The target was an ImmA/IrrE family metallo-endopeptidase from Bacillales. Its binding site combined the N-terminal helix with helices and loops nearer the C-terminus, presenting both hydrophobic and polar surfaces.

Target sequence: MWIENKVEELFKKHKTNDPLEIAGNLNIQINQFDLGNTYGFFQHCYRKKIINVNINLDESWKKFVIAHELGHAILHPNTNTPFLKRNTLQSIEKIEREANYFACYLLLFNTEPESFVEKKYYLAFHGIPSEMEIFIGGNEYI

The starting binder, a 113-residue nanobody: EVQLVESGGGVVQPGGSLRLSCVASRITGSIPTMAWYRQTPGNQRDWLATISYSGTTNYADSVKGRFTVSRDNAKNTVYLQMNSLRPEDTALYYCRDPFHDYWGQGTLVTVSS

Folding the sequences together gives this model.
């Protein structure tokens, strides 16, 4: 799957699955503002790429939102993309599904070994919102 | 869909060794994390070992020191080397891709004299 290949390439190049570190290495600016009910969004203006994340989110959600918007920066670099909100977390739009899949695959890439059988504990341990469970299970949602 | 196929099971005497393989197909990248489990009749699947993409491993206490997991990313293959086998190691052995939540069909290991 092409998204999985992109994540593997990023890990090999940057030696990390941390979306904040990857964004920094790629010179992608991360801004934190009060965005009301919006979780975050990606902008590509002129030659500048910006990830905007809502300052009011907890650290786990900030990390997921940064990973999602990094997905747009990597997969959809020439497009201004939708705002990420609570009611769009499970959007059926292709570019949003791809960004969610990218975020989940990145955050779980090369994770420390765990013994959990149940998916919900695995996701929670790695800071992945429970709403993303539908994207774990291969490419059936992409 | 990712497809996982285990192999290498068989009949072996106590104290013997077997090497199991788990081959992932229908995937273009490397498997990020893989795990081995086993199941005896009437019981839940027991976790045995996990290996990360970069080769970091963790083992259940029941097999630590006797079993070794390794991987070959170029072949999309994960191995379980089982040494000093005991009759209680008799089970159906599965590999699992936790991200895609896929299981293989299993390979049977029987340890008996």
């Amino acid at each position: 799957m092409w998204i999985e290949n992109k994540v593997e390439e990023l890990f090999k190049k940057h030696k990390t699955n941390d979306p904040l570190e990857i964004a920094g290495n790629l010179n992608i600016q991360i801004n934190q503002f009060d965005l009301g009910n919006t979780y975050g969004f990606f902008q590509h203006c002129y030659r500048k790429k910006i990830i905007n994340v809502n300052i009011n989110l907890d650290e786990s959600w900030k990390k997921f939102v940064i990973a999602h918007e990094l997905g747009h920066a990597i997969l959809h670099p020439n497009t201004n993309t939708p705002f990420l909100k609570r009611n769009t977390l499970q959007s059926i739009e292709k570019i949003e599904r791809e960004a969610n899949y990218f975020a989940c695959y990145l955050l779980l890439f090369n994770t420390e070994p765990e013994s959990f059988v149940e998916k919900k504990y695995y996701l929670a341990f790695h800071g992945i919102p429970s709403e993303m469970e539908i994207f774990i299970g291969g490419n059936e949602y992409i | 869909e990712v497809q996982l196929v285990e192999s290498g099971g068989g009949v072996v005497q106590p104290g013997g060794s077997l090497r199991l393989s788990c081959v992932a197909s229908r995937i273009t990248g490397s498997i990020p994390t893989m795990a081995w489990y086993r199941q005896t009749p009437g019981n839940q699947r027991d976790w045995l070992a996990t290996i990360s993409y970069s080769g970091t491993t963790n083992y259940a206490d029941s097999v630590k020191g006797r079993f070794t997991v390794s991987r070959d990313n170029a072949k999309n293959t994960v191995y379980l080397q089982m040494n000093s086998l005991r009759p209680e190691d008799t089970a159906l052995y599965y590999c699992r891709d936790p991200f895609h939540d896929y299981w293989g069909q299993g390979t049977l290991v029987t340890v008996s004299s």

All structures and outcomes here are computed predictions, and experiments might tell a different story. Each design was made from the best one so far, the incumbent, and compared with it. Numbering runs sequentially along each chain, without an antibody scheme.

## Design 1: P32Y

The CDR1 swap P32Y was a large predicted loss. The binder's Pro32 had rested against target Tyr105 and Phe109, and with tyrosine there, no reliable binding pose emerged. The bigger ring may have crowded those aromatics, or the loop may have needed proline's rigidity.

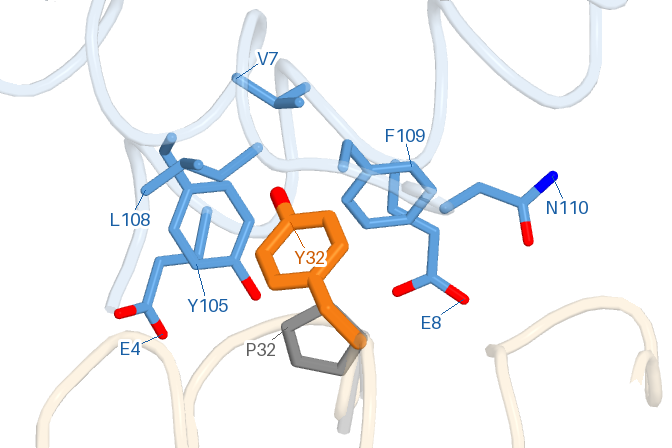
P32Y overlaid on the earlier pose, with the old side chain gray, the new one orange and target residues, including Tyr105 and Phe109, blue. Only one of the repeated predictions is pictured each time, with dashes for its possible hydrogen bonds; the text goes by what most predictions agree on, which may be fewer bonds.

## Design 2: F99V

In CDR3, F99V was expected to hurt badly. The phenylalanine had sat in a hydrophobic patch formed by target Tyr101, Cys104, Tyr105, Leu108 and Ile136. Valine is also hydrophobic but was probably too short to fill that space, and the binder's placement became uncertain.

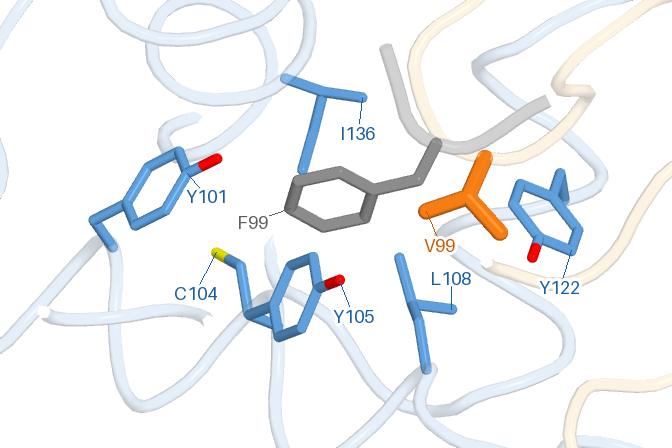
F99V overlaid on the earlier pose, among target Tyr101, Cys104, Tyr105, Leu108 and Ile136.

## Design 3: T28I+F99L

Pairing T28I in CDR1 with F99L in CDR3 gave a predicted loss. Isoleucine lacks the hydroxyl of binder Thr28, which had hydrogen-bonded to target Asn5 and the Met1 backbone, while leucine may have filled the hydrophobic patch less well than phenylalanine. The pose was unreliable, and either swap could have been responsible.

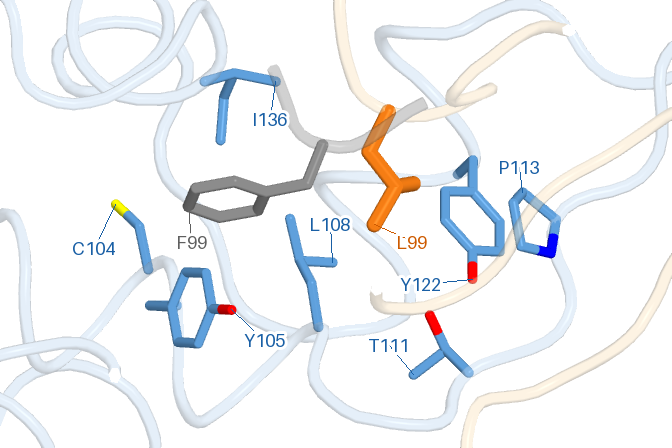
F99L near target Cys104, Tyr105, Leu108 and Ile136.

## Design 4: R96L

A large predicted loss followed R96L, at the base of CDR3. The arginine had donated a hydrogen bond to the backbone of target Val117. Leucine has neither the reach nor the polar tip for that, which may explain why the complex could not be modelled with confidence.

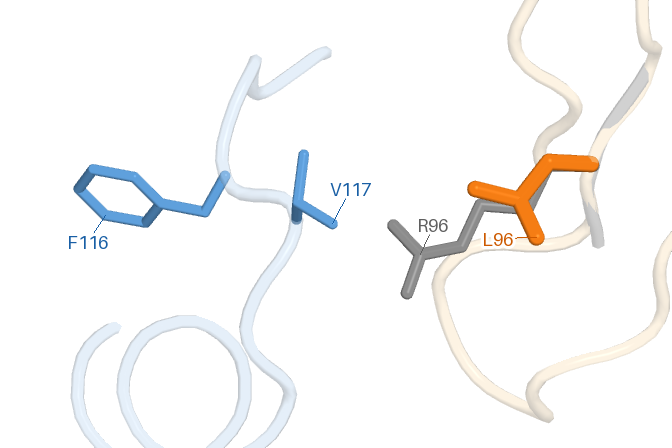
R96L overlaid on the earlier pose, beside target Phe116 and Val117.

## Design 5: S30L

S30L, in CDR1, was expected to hurt. The serine had hydrogen-bonded to target Glu8 through both backbone and side chain. The variant had no dependable pose, but trading a hydroxyl for a greasy group beside a carboxylate was a plausible cause. The starting nanobody remained the incumbent.

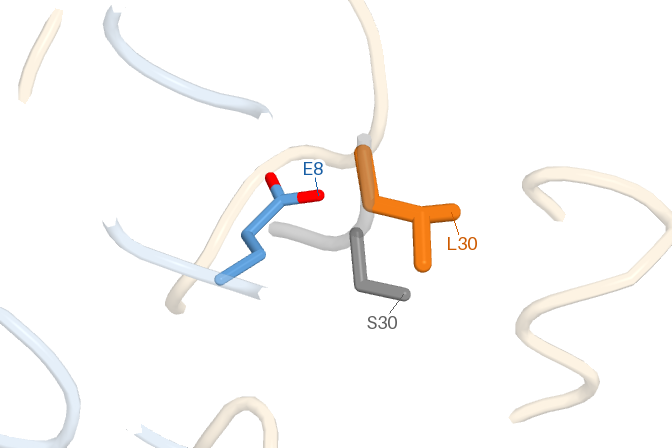
S30L beside target Glu8.

## Design 6: Y102Q

At the end of CDR3, Y102Q brought a predicted gain, and this design became the incumbent. The tyrosine had only grazed target Gly137, and the glutamine found no lasting partner on the target, so the contacts did not explain the improvement.

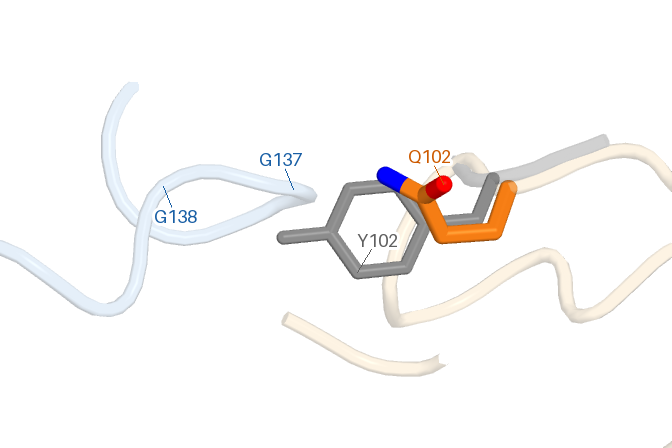
Y102Q near target Gly137 and Gly138.

## Design 7: G29S+T56K

G29S+T56K was expected to help, and both swaps were carried forward. In CDR1, serine settled against target Asn5 and Glu8, which the incumbent's glycine had only brushed. In CDR2, lysine lay against target Glu112, whereas threonine had touched Pro113. Binder Thr33 also gained a hydrogen bond to the target's Thr111 backbone.

A snugger fit to the helix or a positive charge near glutamate could each have contributed, but neither swap was tried alone.

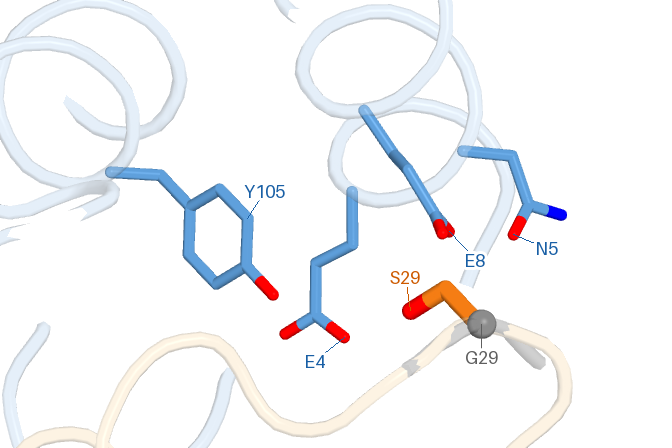
G29S with target Glu4, Asn5, Glu8 and Tyr105.

## Design 8: S29L

Enlarging that CDR1 serine with S29L produced a large predicted loss. Leucine leaned on target Glu4 and Asn5 instead of Asn5 and Glu8. Binder Thr28 and Ser30 lost their side-chain hydrogen bonds to target Asn5 and Glu8, respectively, suggesting that the extra bulk disturbed its neighbors.

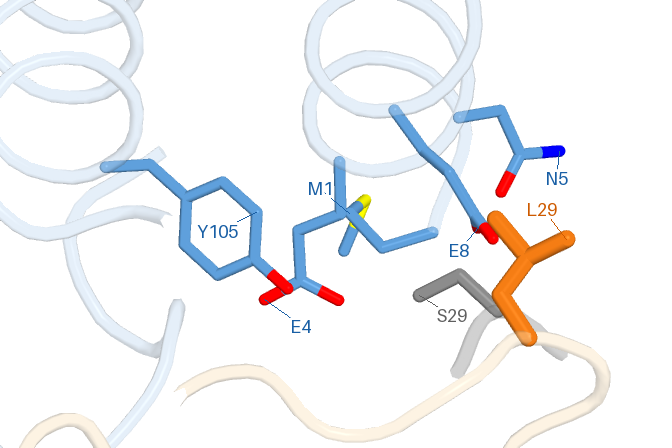
S29L alongside target Glu4, Asn5 and Glu8.

## Design 9: S29T+I51L

S29T+I51L, spanning CDR1 and CDR2, came out as a predicted loss. Threonine only skimmed target Asn5 and Glu8, and binder position 51 went from faint contact with target Thr111 to nothing consistent. Binder Pro32 also came away from target Tyr105 and Phe109. Threonine's branch may have shifted CDR1, though I51L could share the blame.

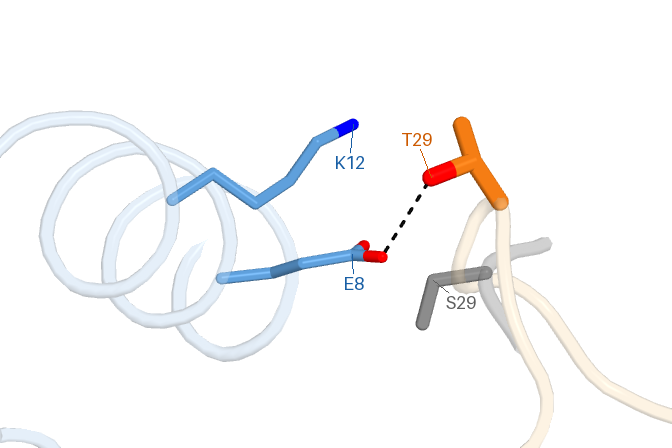
S29T near target Glu8 and Lys12, with the old binder overlaid on the new pose.

## Design 10: I27V+T50A

I27V+T50A left the prediction essentially unchanged and was not kept. CDR1 position 27 had little to do with the target before or after. In CDR2, alanine still touched target Pro113 but gave up threonine's hydrogen bond to that residue's backbone and its contact with Glu112. New contacts, including a hydrogen bond from binder Ser29 to target Tyr105, may have compensated.

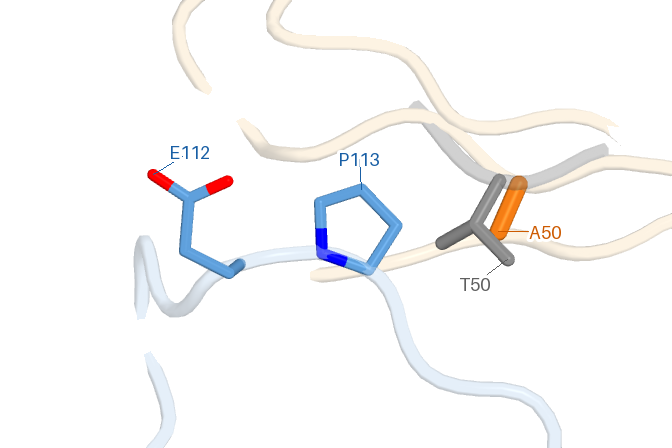
T50A beside target Glu112 and Pro113.

## Design 11: Y53N

The CDR2 swap Y53N was expected to hurt severely. The tyrosine had bridged two parts of the target, lying against Glu8, Phe11 and Lys12 on the helix and Phe109 and Asn110 in a loop. It had also hydrogen-bonded to Glu8 and, through its own backbone, to Asn110. Asparagine was probably too small to span the gap, and no convincing pose remained.

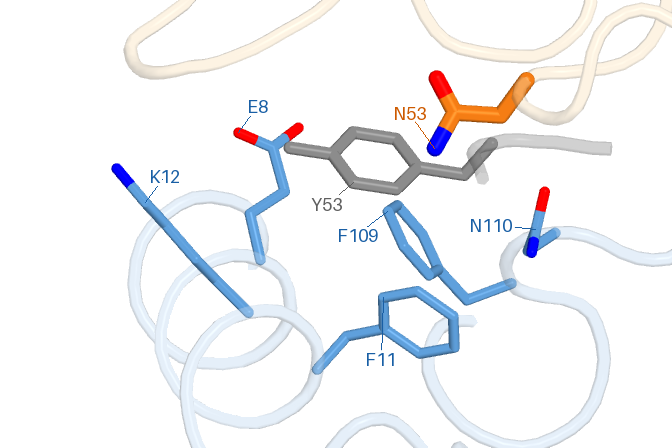
Y53N among target Glu8, Phe11, Lys12, Phe109 and Asn110.

## Design 12: T33I

T33I, in CDR1, was predicted to be roughly neutral, so the incumbent stayed. Isoleucine lost threonine's hydrogen bond to the target's Thr111 backbone and most of the contact there. Meanwhile, binder Asp101 exchanged its salt bridge with target Lys119 for contacts with Gly137 and Gly138. The threonine's bond appeared dispensable.

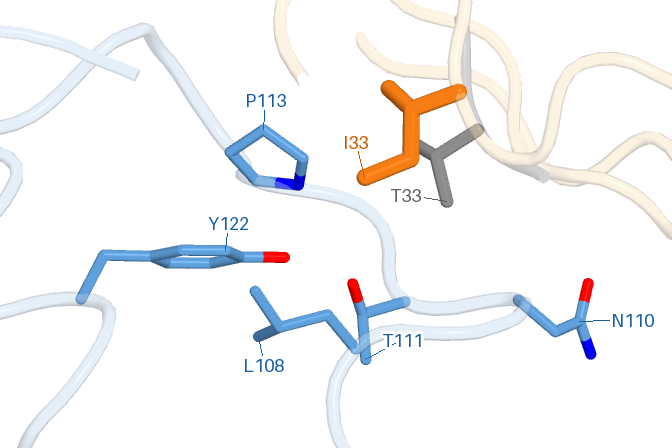
T33I near target Asn110, Thr111 and Pro113.

## Design 13: S29K+S30R

Adding positive charge to CDR1 with S29K+S30R led to a large predicted loss. Binder Ser29 had fitted against target Asn5 and Glu8, with Ser30 hydrogen-bonded to the latter. Lysine and arginine can pair with glutamate, but here their length probably outweighed any attraction. The resulting pose was too uncertain to show what happened.

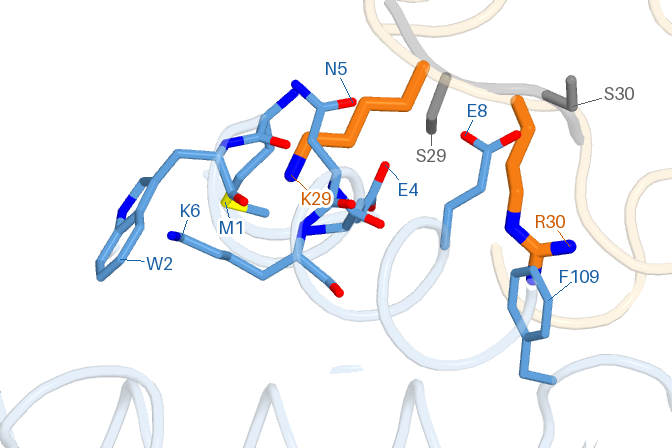
S29K+S30R overlaid on the earlier pose, near target Glu4, Asn5 and Glu8.

## Design 14: T50I+D101I

T50I+D101I was expected to hurt greatly. In CDR2, Thr50 had touched target Glu112 and hydrogen-bonded to the Pro113 backbone, while in CDR3, Asp101 had formed a salt bridge with target Lys119. The variant could not be placed reliably. Both polar links had vanished harmlessly in design 12, so the isoleucines' hydrophobic bulk may have mattered more than the missing bonds.

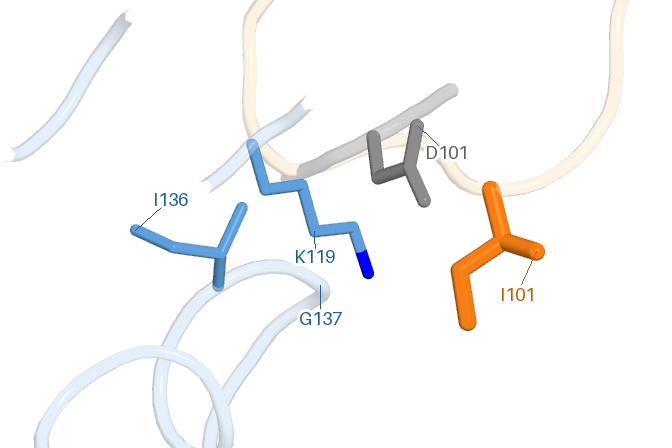
D101I overlaid on the earlier pose, with target Lys119, Ile136 and Gly137.

## Design 15: Y53F+P98N

The result of Y53F+P98N was a large predicted loss, with no trustworthy pose. Phenylalanine kept the CDR2 ring but lacked the hydroxyl that had bonded to target Glu8. In CDR3, polar asparagine replaced a proline resting on target Tyr122. Either the missing hydroxyl or the loss of nonpolar packing could have done the damage.

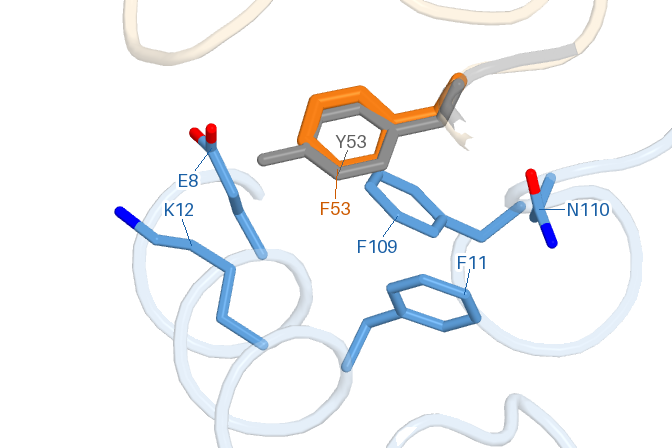
Y53F overlaid on the earlier pose, near target Glu8, Phe11 and Phe109.

## Design 16: Y53T

Y53T, alone in CDR2, amounted to a large predicted loss. Threonine retains a hydroxyl, but probably could neither reach target Glu8 nor cover Phe11 and Phe109 as tyrosine had. As with asparagine, the binder's position was left in doubt, suggesting that polarity could not substitute for the ring.

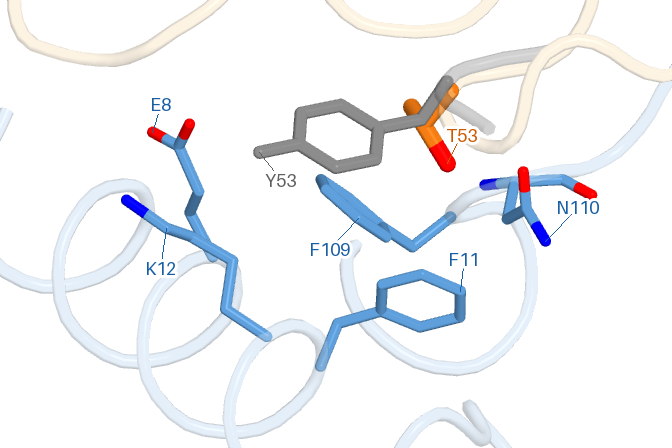
Y53T overlaid on the earlier pose, facing target Glu8, Phe11 and Phe109.

## Design 17: S52N+P98L

S52N+P98L delivered a predicted gain and became the incumbent. In CDR2, asparagine kept serine's hydrogen bond to target Asn110, added one to the Thr111 backbone and reached Pro113. In CDR3, leucine lay against target Tyr141, whereas proline had met Tyr122. Binder Lys56 also formed a salt bridge with target Glu112, while binder Thr33 lost its bond to target Thr111.

The amide's longer reach and leucine's hydrophobic contact were both plausible benefits, but their shares could not be separated.

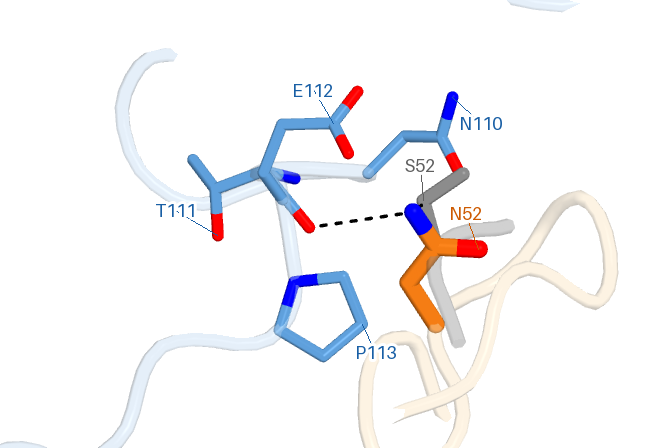
S52N beside target Asn110, Thr111, Glu112 and Pro113.

## Design 18: K56T+H100R

K56T+H100R made little predicted difference and was not adopted. Restoring threonine in CDR2 removed the salt bridge to target Glu112 but preserved contact with Pro113. In CDR3, arginine turned histidine's hydrogen bond with target Glu4 into a salt bridge. The two effects may have cancelled, or both may have been small.

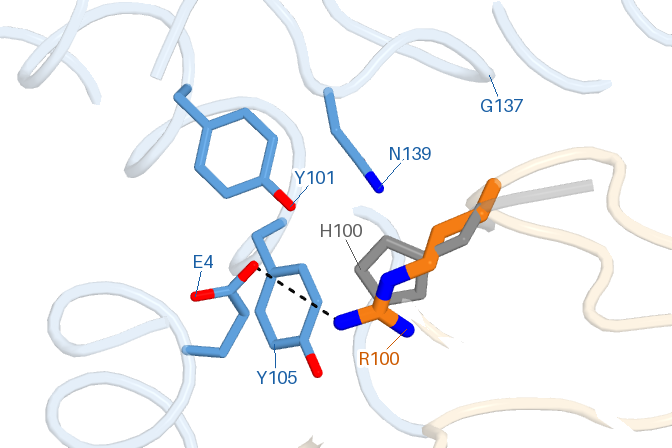
H100R near target Glu4, Tyr101 and Tyr105.

## What this target wants

The best overall was design 17, which carried G29S+S52N+T56K+P98L+Y102Q. It represented a large predicted gain over the starting nanobody, and its interface was modelled with confidence.

Final sequence: EVQLVESGGGVVQPGGSLRLSCVASRITSSIPTMAWYRQTPGNQRDWLATINYSGKTNYADSVKGRFTVSRDNAKNTVYLQMNSLRPEDTALYYCRDLFHDQWGQGTLVTVSS

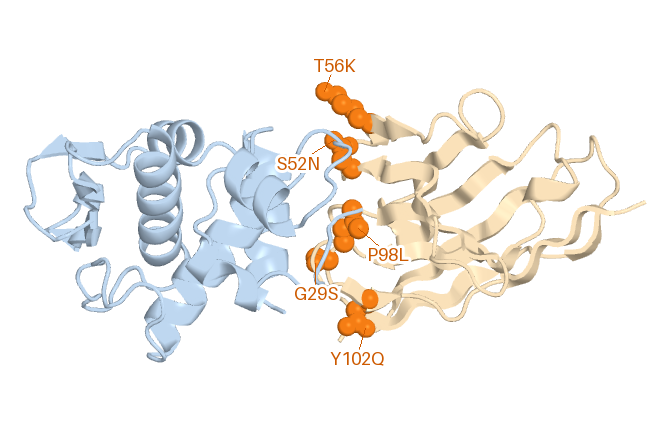
The final complex, with the target pale blue, the binder pale orange and the side chains that differ from the start as orange spheres.

The predictions favored two aromatic anchors on the binder. Tyr53 joined the target's N-terminal helix to its Phe109 and Asn110, and Phe99 filled the hydrophobic patch around target Tyr105 and Leu108. In CDR1, they favored compact residues: polar Thr28, Ser29 and Ser30 facing target Asn5 and Glu8, and Pro32 against target Tyr105 and Phe109.

Along the target loop from Asn110 to Ser115, the preferred binder offered polar partners in Asn52, Ser54, Lys56 and Asn58. Its CDR3 placed Leu98 against target Tyr141 and used Arg96 and Asp101 to hydrogen-bond with the backbone of the target's tail. Those CDR3 partners shifted between models, and Ser29, Asn52, Lys56 and Leu98 all arrived in paired swaps, so their individual benefits were less certain. Binder Gln102 was favored without any evident interface role.

Binder positions 27, 33, 50, 56 and 100 tolerated some substitutions with no net predicted gain. The changes to avoid, by these predictions, were shrinking the aromatic anchors, putting bulky side chains at binder positions 29, 30 or 32, and replacing Arg96, or Thr50 and Asp101 together, with hydrophobic residues.